The target was a PRD domain-containing protein from Enterococcus.

Target sequence: MHLTLMMTKIIQDVIGIIESELAITFKKDSFNYSRFITHLRHLIQRQVRDQQIFSDNSELYSTVRLQYPKVAACVDKIDAYFEKEYHWKYSDEEKLYLIMHINRVCAEN

Starting minibinder sequence: MRRRRLSRAERRALDAIEEEALRAVRKVLKILLDILRAKVRVNELEEGDDVERARKLIDKARDKALGKEDDLYRILDAVDEIRRQ

Modelled complex:
Amino acid sequence: MHLTLMMTKIIQDVIGIIESELAITFKKDSFNYSRFITHLRHLIQRQVRDQQIFSDNSELYSTVRLQYPKVAACVDKIDAYFEKEYHWKYSDEEKLYLIMHINRVCAEN
Amino acid sequence: MRRRRLSRAERRALDAIEEEALRAVRKVLKILLDILRAKVRVNELEEGDDVERARKLIDKARDKALGKEDDLYRILDAVDEIRRQ
Repeated sequence: MHLTLMMTKIIQDVIGIIESELAITFKKDSFNYSRFITHLRHLIQRQVRDQQIFSDNSELYSTVRLQYPKVAACVDKIDAYFEKEYHWKYSDEEKLYLIMHINRVCAEN
Repeated sequence: MRRRRLSRAERRALDAIEEEALRAVRKVLKILLDILRAKVRVNELEEGDDVERARKLIDKARDKALGKEDDLYRILDAVDEIRRQ
């Protein structure tokens, strides 16, 4: 599979999930969107290159899910998409980074 | 100007740069998680001017750490670009 085409498709699918689950529309010409895309691409690249970050942050993850339930539900759908389509397993730490980046890009929209 | 294929020494240097940048990324991501720990705790406090001031400082620290993350990804992307030539 060609990585550039695969990455483009994955990013488009993830953006679609976020826009649908959070009922938002990204301003795709903004700096904050461009920064988010870069962070998302590197999150995906770490998985493809077997460079994922692993640690035990399950207690923090549980607290974050209580404080940011809509974004956490959105990330759960993204995680399910990664597992179903690509058989990728993301750690709680990587999902925490995704929650944080989504919260930031949505707040700055 | 045309670029030659990478020498063995050049490939090793790029691998080293990538390894150092990834190590730095992991450190920045750990800092971001510690800042997030502070954020979730400040959200548990009764609101007031002092609490809001603390929350703003936490958010500023997060934004600065995100800037470092951006810089590190630019390094990694530059390494990938050199490898593609």

All structures and outcomes described here were computed predictions, and none was measured in a laboratory.

## Variant 1: Asn43Ile

The binder mutation Asn43Ile ranked far worse than the starting design. Asn43, in the binder's first helix, had hydrogen-bonded to target Gln67, which an isoleucine side chain cannot do. The variant could not be placed reliably on the target, suggesting that this site needed a polar group. The starting design remained the current lead.

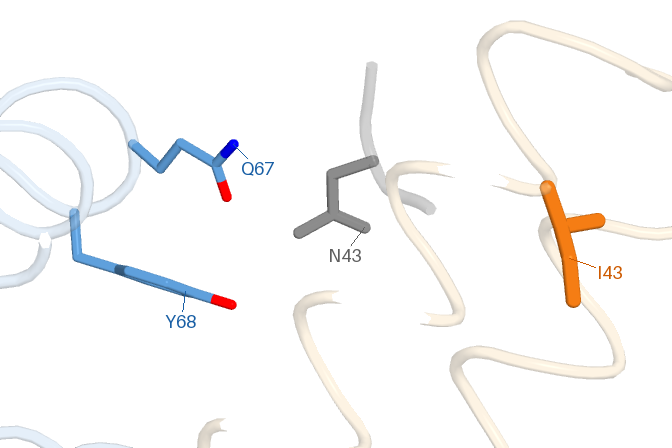
Asn43Ile overlaid on the earlier pose near target Gln67 and Tyr68, with the old side chain gray, the new one orange and target residues blue. These views use one predicted model apiece and draw its polar contacts as dashes; only those that persist from model to model count as bonds in the text.

## Variant 2: Asp70Glu

Asp70Glu left predicted binding essentially unchanged. Like aspartate, the longer glutamate in the second helix formed a salt bridge with target Arg35 and a hydrogen bond with target His39. Either acid seemed to suit this basic patch, and the mutation was not carried forward.

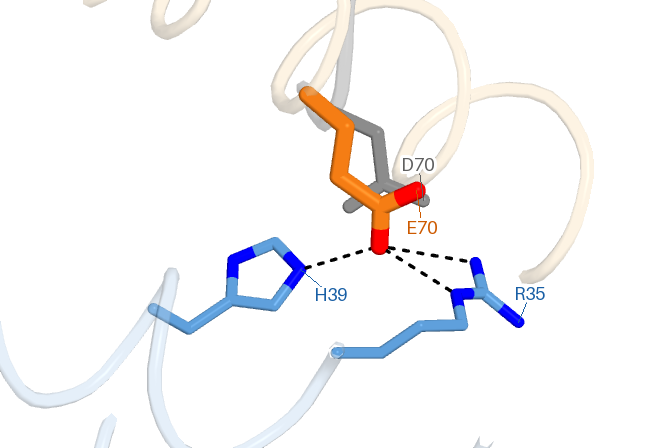
Asp70Glu with target Arg35 and His39.

## Variant 3: Val40Thr + Gly67Asn

Val40Thr + Gly67Asn ranked better and became the current lead. Threonine, similar in shape to valine, preserved the first helix's packing against target Thr63 and Gln67 and the backbone hydrogen bond with the latter. In the second helix, Gly67 had only grazed target Arg35, whereas asparagine hydrogen-bonded to it. That bond may have helped, but other contacts also shifted, and neither mutation was tested alone.

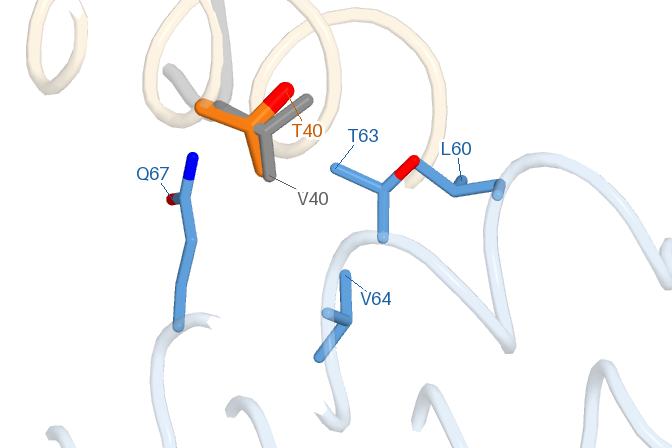
Val40Thr with target Leu60, Thr63, Val64 and Gln67.

## Variant 4: Glu69Ala + Asp80Asn

Predicted binding was much weaker with Glu69Ala + Asp80Asn, and both were discarded. Binder Glu69 had rested against target His39 and Tyr97 and hydrogen-bonded to the tyrosine; alanine kept only the packing on Tyr97. Neutral Asn80 lost the salt bridge that aspartate had made with target Arg49, and the binder's pose shifted. Removing two acids from a helix facing basic residues was plausibly costly, although their shares could not be separated.

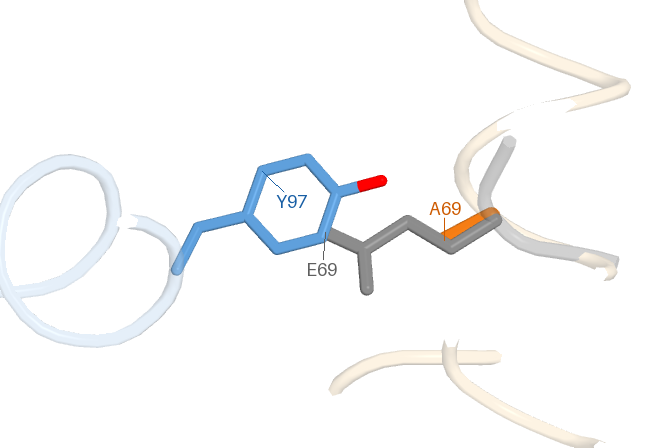
Glu69Ala with target Tyr97, the old binder overlaid on the new pose.

## Variant 5: Arg62Met + Leu76Met

Arg62Met + Leu76Met ranked about level with the current lead, which was retained. At binder position 62, methionine traded a salt bridge with target Glu108 and packing on target Arg104 for a nonpolar contact with target Met100. Binder Met76 lay against target His42, as leucine had. The salt bridge thus appeared dispensable, or was offset by the new packing.

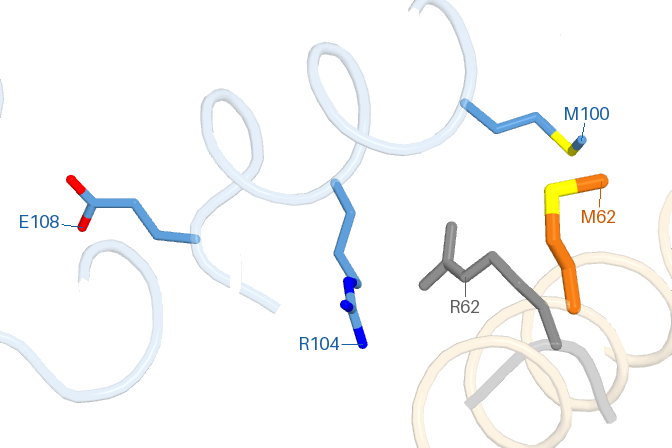
Arg62Met with target Met100, Arg104 and Glu108.

## Variant 6: Arg26Thr + Glu69Ile

Arg26Thr + Glu69Ile was predicted to impair binding severely and was dropped. Binder Arg26 had packed against target Ile53, and binder Glu69 against target His39 and Tyr97. Threonine offered less reach, and isoleucine could not replace glutamate's hydrogen bond to Tyr97. No dependable pose emerged, so the new contacts were unknown, but this was the second large setback involving Glu69.

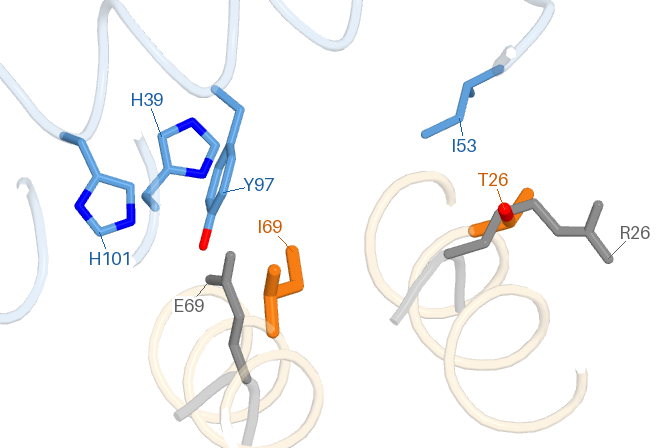
Arg26Thr + Glu69Ile with target His39, Ile53, Tyr97 and His101.

## Variant 7: Leu57Ala + Leu66Phe

With Leu57Ala + Leu66Phe, predicted binding was stronger, and the variant became the current lead. Binder position 57 made no consistent target contact before or after. At position 66, leucine had packed against target His101 and Arg104, and phenylalanine extended this to target Met100. A broad aromatic ring is well suited to lying against such side chains and was the likelier contributor, though it was not isolated from Leu57Ala.

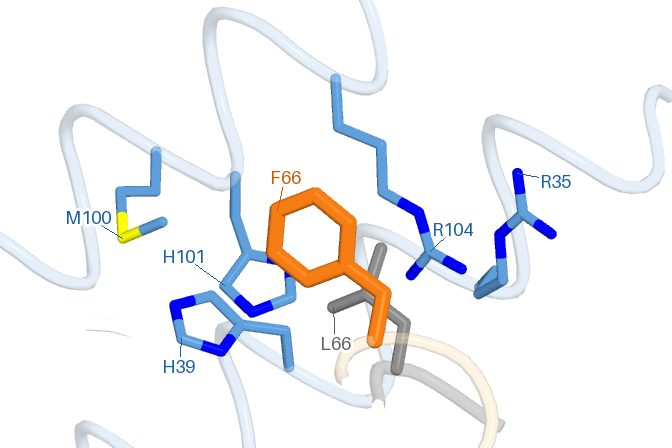
Leu66Phe with target Arg35, His39, Met100, His101 and Arg104.

## Variant 8: Arg55Lys

Arg55Lys made no appreciable difference to the ranking and was not adopted. The mutation conserved a positive charge in the binder's second helix, at a position where neither residue engaged the target consistently.

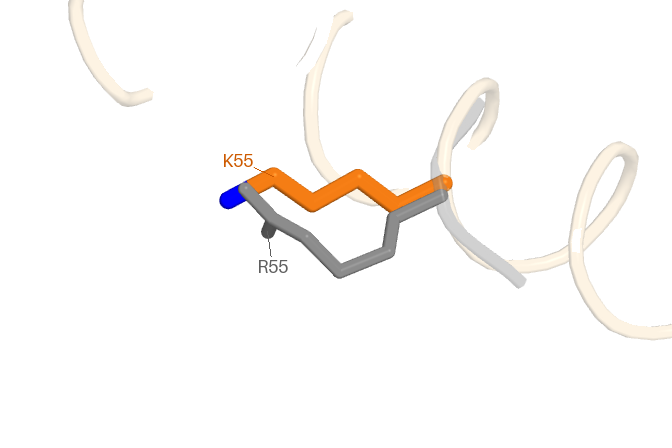
Arg55Lys, with no target residue close enough to be drawn.

## Variant 9: Leu29Gln + Leu33Trp

The pair Leu29Gln + Leu33Trp ranked far below the current lead and was set aside. Both leucines belonged to the nonpolar face of the first helix. Gln29 still touched target Tyr97 but lost target Ile53. Trp33 kept leucine's packing on target Glu93, Leu96 and Tyr97, reached target Leu60 and hydrogen-bonded to Glu93. However, binder Leu32 lost target Met100, and binder Thr40 and Asn43 lost their hydrogen bonds to target Gln67. The added polarity or bulk may have disturbed the seating of the helix.

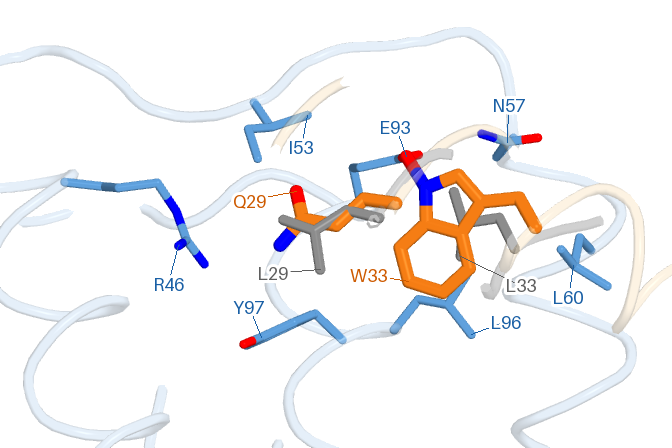
Leu29Gln + Leu33Trp with target residues including Ile53, Leu60, Glu93, Leu96 and Tyr97.

## Variant 10: Arg62Tyr

Arg62Tyr weakened predicted binding and was not kept. In the current lead, binder Arg62 only brushed target Met100. Tyrosine packed against that methionine, and binder Leu33 gained a contact with it too. These added contacts did not explain the poorer result.

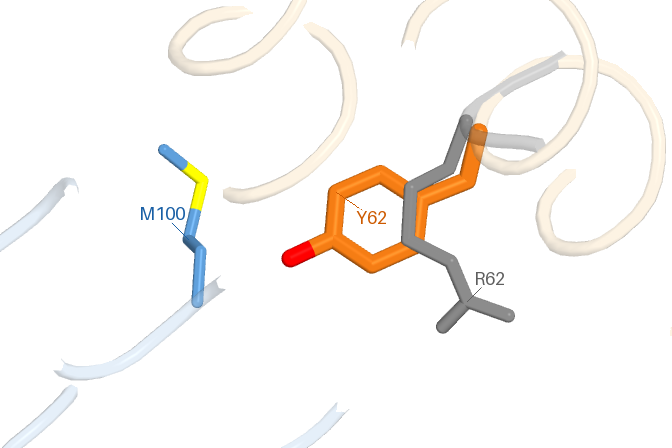
Arg62Tyr with target Met100.

## Variant 11: Asp49Glu

Predicted binding was about the same with Asp49Glu, so the current lead stood. Neither acid at this position in the binder's second helix had a steady partner on the target, consistent with an extra methylene group mattering little.

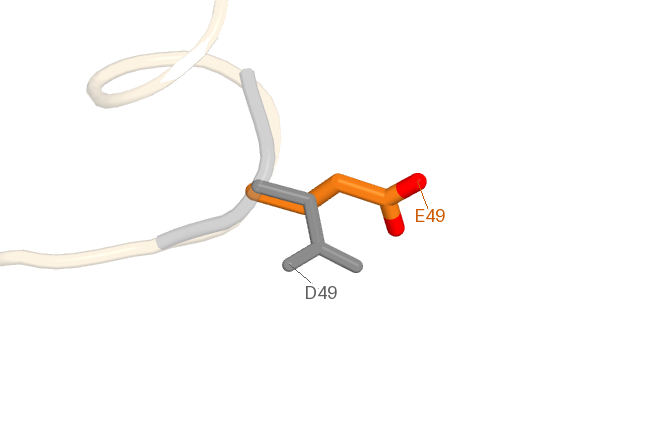
Asp49Glu, with no target residue near enough to show.

## Variant 12: Leu32Tyr + Arg37Pro

Leu32Tyr + Arg37Pro ranked worse and was discarded. Binder Tyr32 packed on target Met100, as leucine had. Proline lost binder Arg37's hydrogen bond to target Asn57 and most of its contact with target Leu60, while nearby binder Thr40 lost its packing on target Thr63 and its backbone bond with target Gln67. Proline lacks a backbone amide hydrogen and may have distorted the first helix, although a cost from the tyrosine could not be excluded.

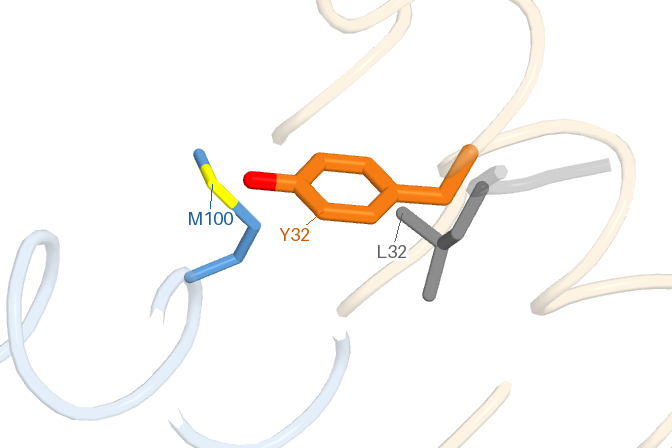
Leu32Tyr with target Met100.

## Variant 13: Leu33Phe + Leu36Ile

Leu33Phe + Leu36Ile was predicted to impair binding, and both leucines were retained. Binder Phe33 kept target Glu93 and Leu96 but exchanged Tyr97 for Asn57 and Met100. Binder Ile36 kept target Met100 but lost Val64. As in variant 9, the hydrogen bonds from binder Thr40 and Asn43 to target Gln67 disappeared. Both new residues were hydrophobic, which suggested that shape also mattered along this face.

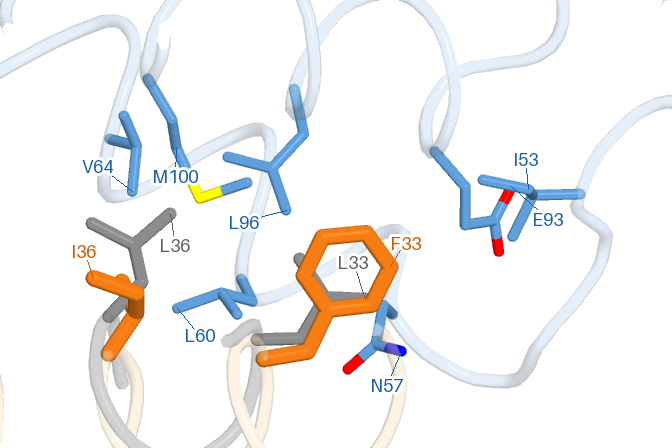
Leu33Phe + Leu36Ile with target residues including Asn57, Val64, Glu93, Leu96 and Met100.

## Variant 14: Arg37Trp + Thr40Ser

Arg37Trp + Thr40Ser gave weaker predicted binding and was not carried forward. Binder Trp37 packed against target Glu59 and Leu60 but lacked arginine's hydrogen bond to target Asn57. Binder Ser40 made only glancing contact with target Thr63 and Gln67, and binder Asn43 lost its bond to Gln67. Since valine and threonine had both packed there, serine's missing methyl group was a plausible cause, as was tryptophan's bulk.

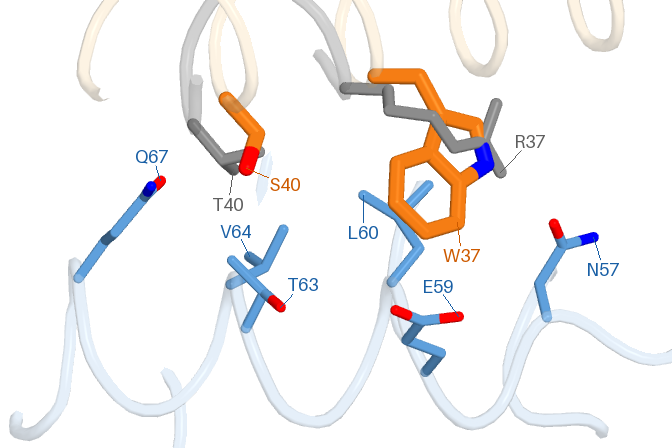
Arg37Trp + Thr40Ser with target Asn57, Glu59, Leu60, Thr63, Val64 and Gln67.

## Variant 15: Asn43Ser + Glu69His

The ranking fell sharply with Asn43Ser + Glu69His, and the current lead was kept. Binder Ser43 preserved the hydrogen bond to target Gln67. Binder Glu69, which in this lead hydrogen-bonded to target His101, gave way to a histidine that instead packed on target His39 and Tyr97. Several first-helix contacts were also lost. Suspicion again fell on the removal of Glu69, though the serine may have contributed.

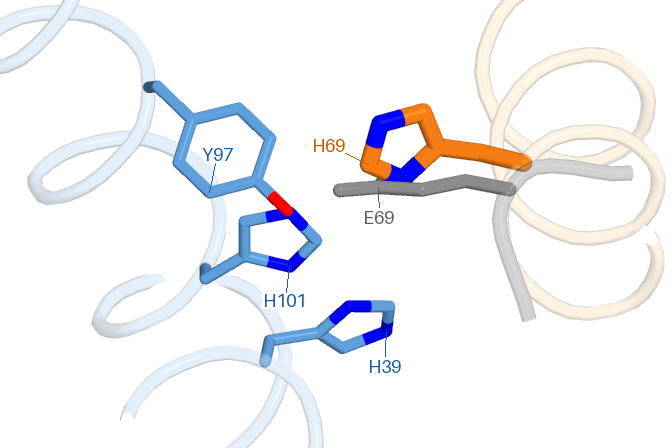
Glu69His with target His39, Tyr97 and His101.

## Variant 16: Phe66Tyr + Asp70Lys

Phe66Tyr + Asp70Lys ranked far worse and was abandoned. In the current lead, binder Phe66 packed on target Met100, His101 and Arg104, while binder Asp70 lay against target Arg35 and formed a salt bridge with Arg104. The variant had no trustworthy pose. Repulsion between lysine and the two arginines was a likely explanation, but the effect of tyrosine's hydroxyl was not tested separately.

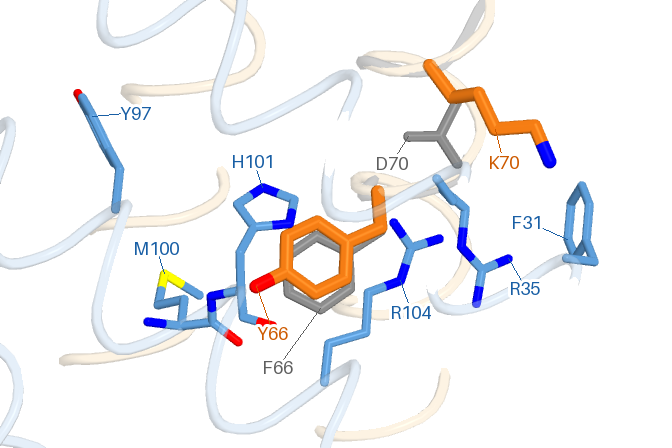
Phe66Tyr + Asp70Lys overlaid on the earlier pose, with target residues including Arg35, Met100, His101 and Arg104.

## Variant 17: Glu69Arg

Glu69Arg alone made predicted binding much weaker and was rejected. It replaced the carboxylate that had hydrogen-bonded to target His101 with a larger, positive group, and the binder could no longer be positioned with confidence. Together with the paired alanine, isoleucine and histidine substitutions, this suggested that the histidine- and arginine-rich surface favored an acid here.

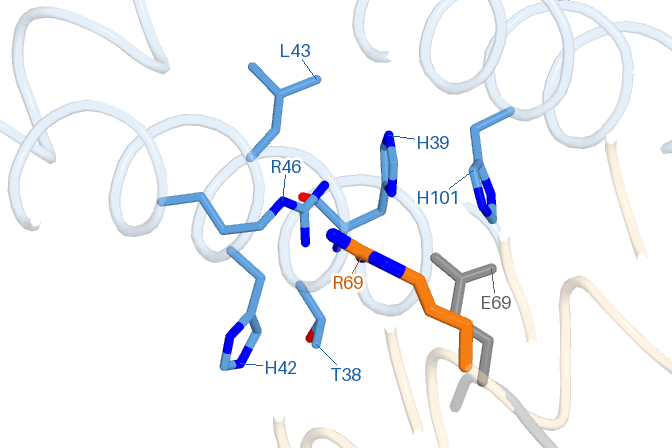
Glu69Arg overlaid on the earlier pose, with target residues including His39, His42, Arg46 and His101.

## Variant 18: Arg37Leu + Lys39Arg

Arg37Leu + Lys39Arg had little effect on predicted binding, and neither mutation was adopted. Binder Leu37 kept the packing on target Leu60 without the hydrogen bond to target Asn57. Binder Arg39, like lysine, only skimmed target Tyr68. The bond to Asn57 therefore seemed nonessential, and its loss was probably not the main problem in variants 12 and 14.

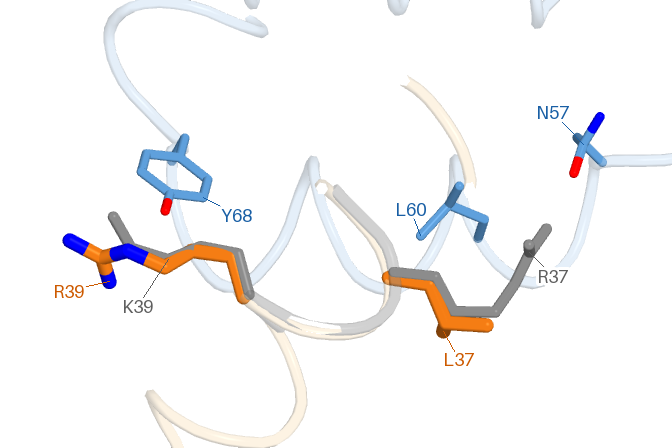
Arg37Leu + Lys39Arg with target Asn57, Leu60 and Tyr68.

## Variant 19: Ala24Glu

Ala24Glu was predicted to improve binding and became the current lead. Neither residue at this first-helix position contacted the target consistently, and binder Asn67 lost a hydrogen bond, which by then was to target Arg104. The contacts did not account for the gain. Glutamate may have stabilized the helix through nearby binder arginines and lysines, but this was conjecture.

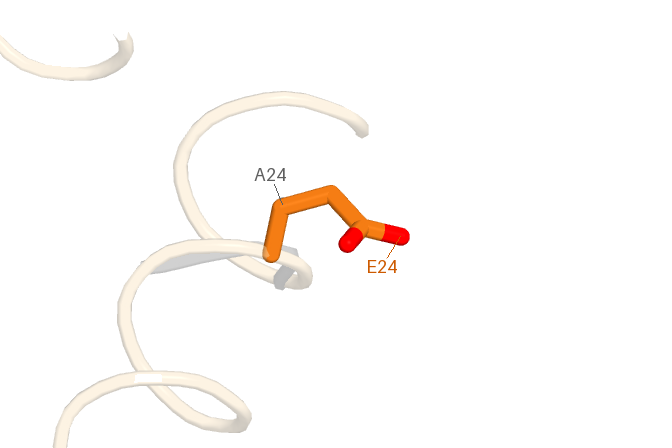
Ala24Glu, with no target residue within drawing range.

## The resulting design

Variant 19 was the best design overall. It carried Ala24Glu, Val40Thr, Leu57Ala, Leu66Phe and Gly67Asn, had a confidently predicted interface and ranked far better than the starting design.

Final sequence: MRRRRLSRAERRALDAIEEEALREVRKVLKILLDILRAKTRVNELEEGDDVERARKAIDKARDKAFNKEDDLYRILDAVDEIRRQ

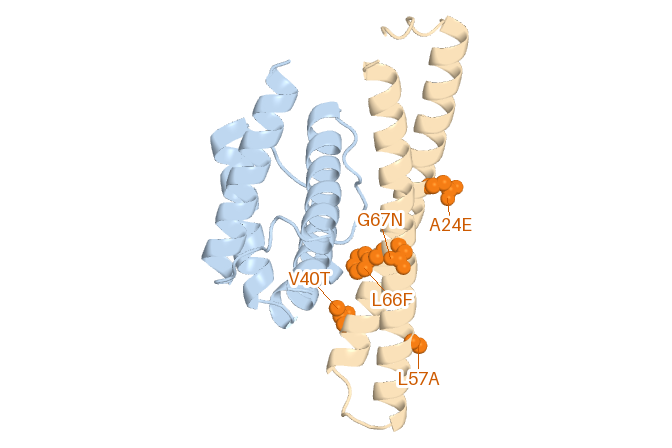
The final complex, with the target pale blue, the binder pale orange and side chains that differ from the start as orange spheres.

## What the predictions favored

On the binder's first helix, the predictions favored leucines at positions 29, 32, 33 and 36, covering target Ile53, Val64, Leu96, Tyr97 and Met100. Variants that made these residues polar, aromatic or beta-branched ranked worse, although all carried two mutations. Binder Arg26 added packing on target Ile53, and position 37 accepted arginine or leucine against target Leu60. Target Gln67 was well served by threonine or valine at binder position 40 and a hydrogen-bonding asparagine at 43.

On the second helix, the predictions favored acids alongside aromatic packing. Binder Glu69 appeared especially sensitive, since every variant replacing it ranked far worse. Position 70 accepted either acid near the target's arginines, and binder Phe66 covered target Met100, His101 and Arg104. Further along, binder Tyr73 packed on target Thr38, His39 and His42 and hydrogen-bonded to Arg46, while leucine or methionine at binder position 76 met His42. Binder Asp77 and Asp80 formed salt bridges with target Arg41 and Arg49, respectively. Tyr73 and Asp77 were never varied, so their importance was inferred from contacts alone.

The predictions argued against isoleucine at binder position 43, tyrosine at 62 and arginine at 69 and, less directly, against proline within the first helix, lysine at 70 and loss of the charge at 80. Extra contacts were no guarantee of a better ranking, and the favored designs kept the leucine face, the hydrogen bonds to target Gln67 and the acidic second-helix face together.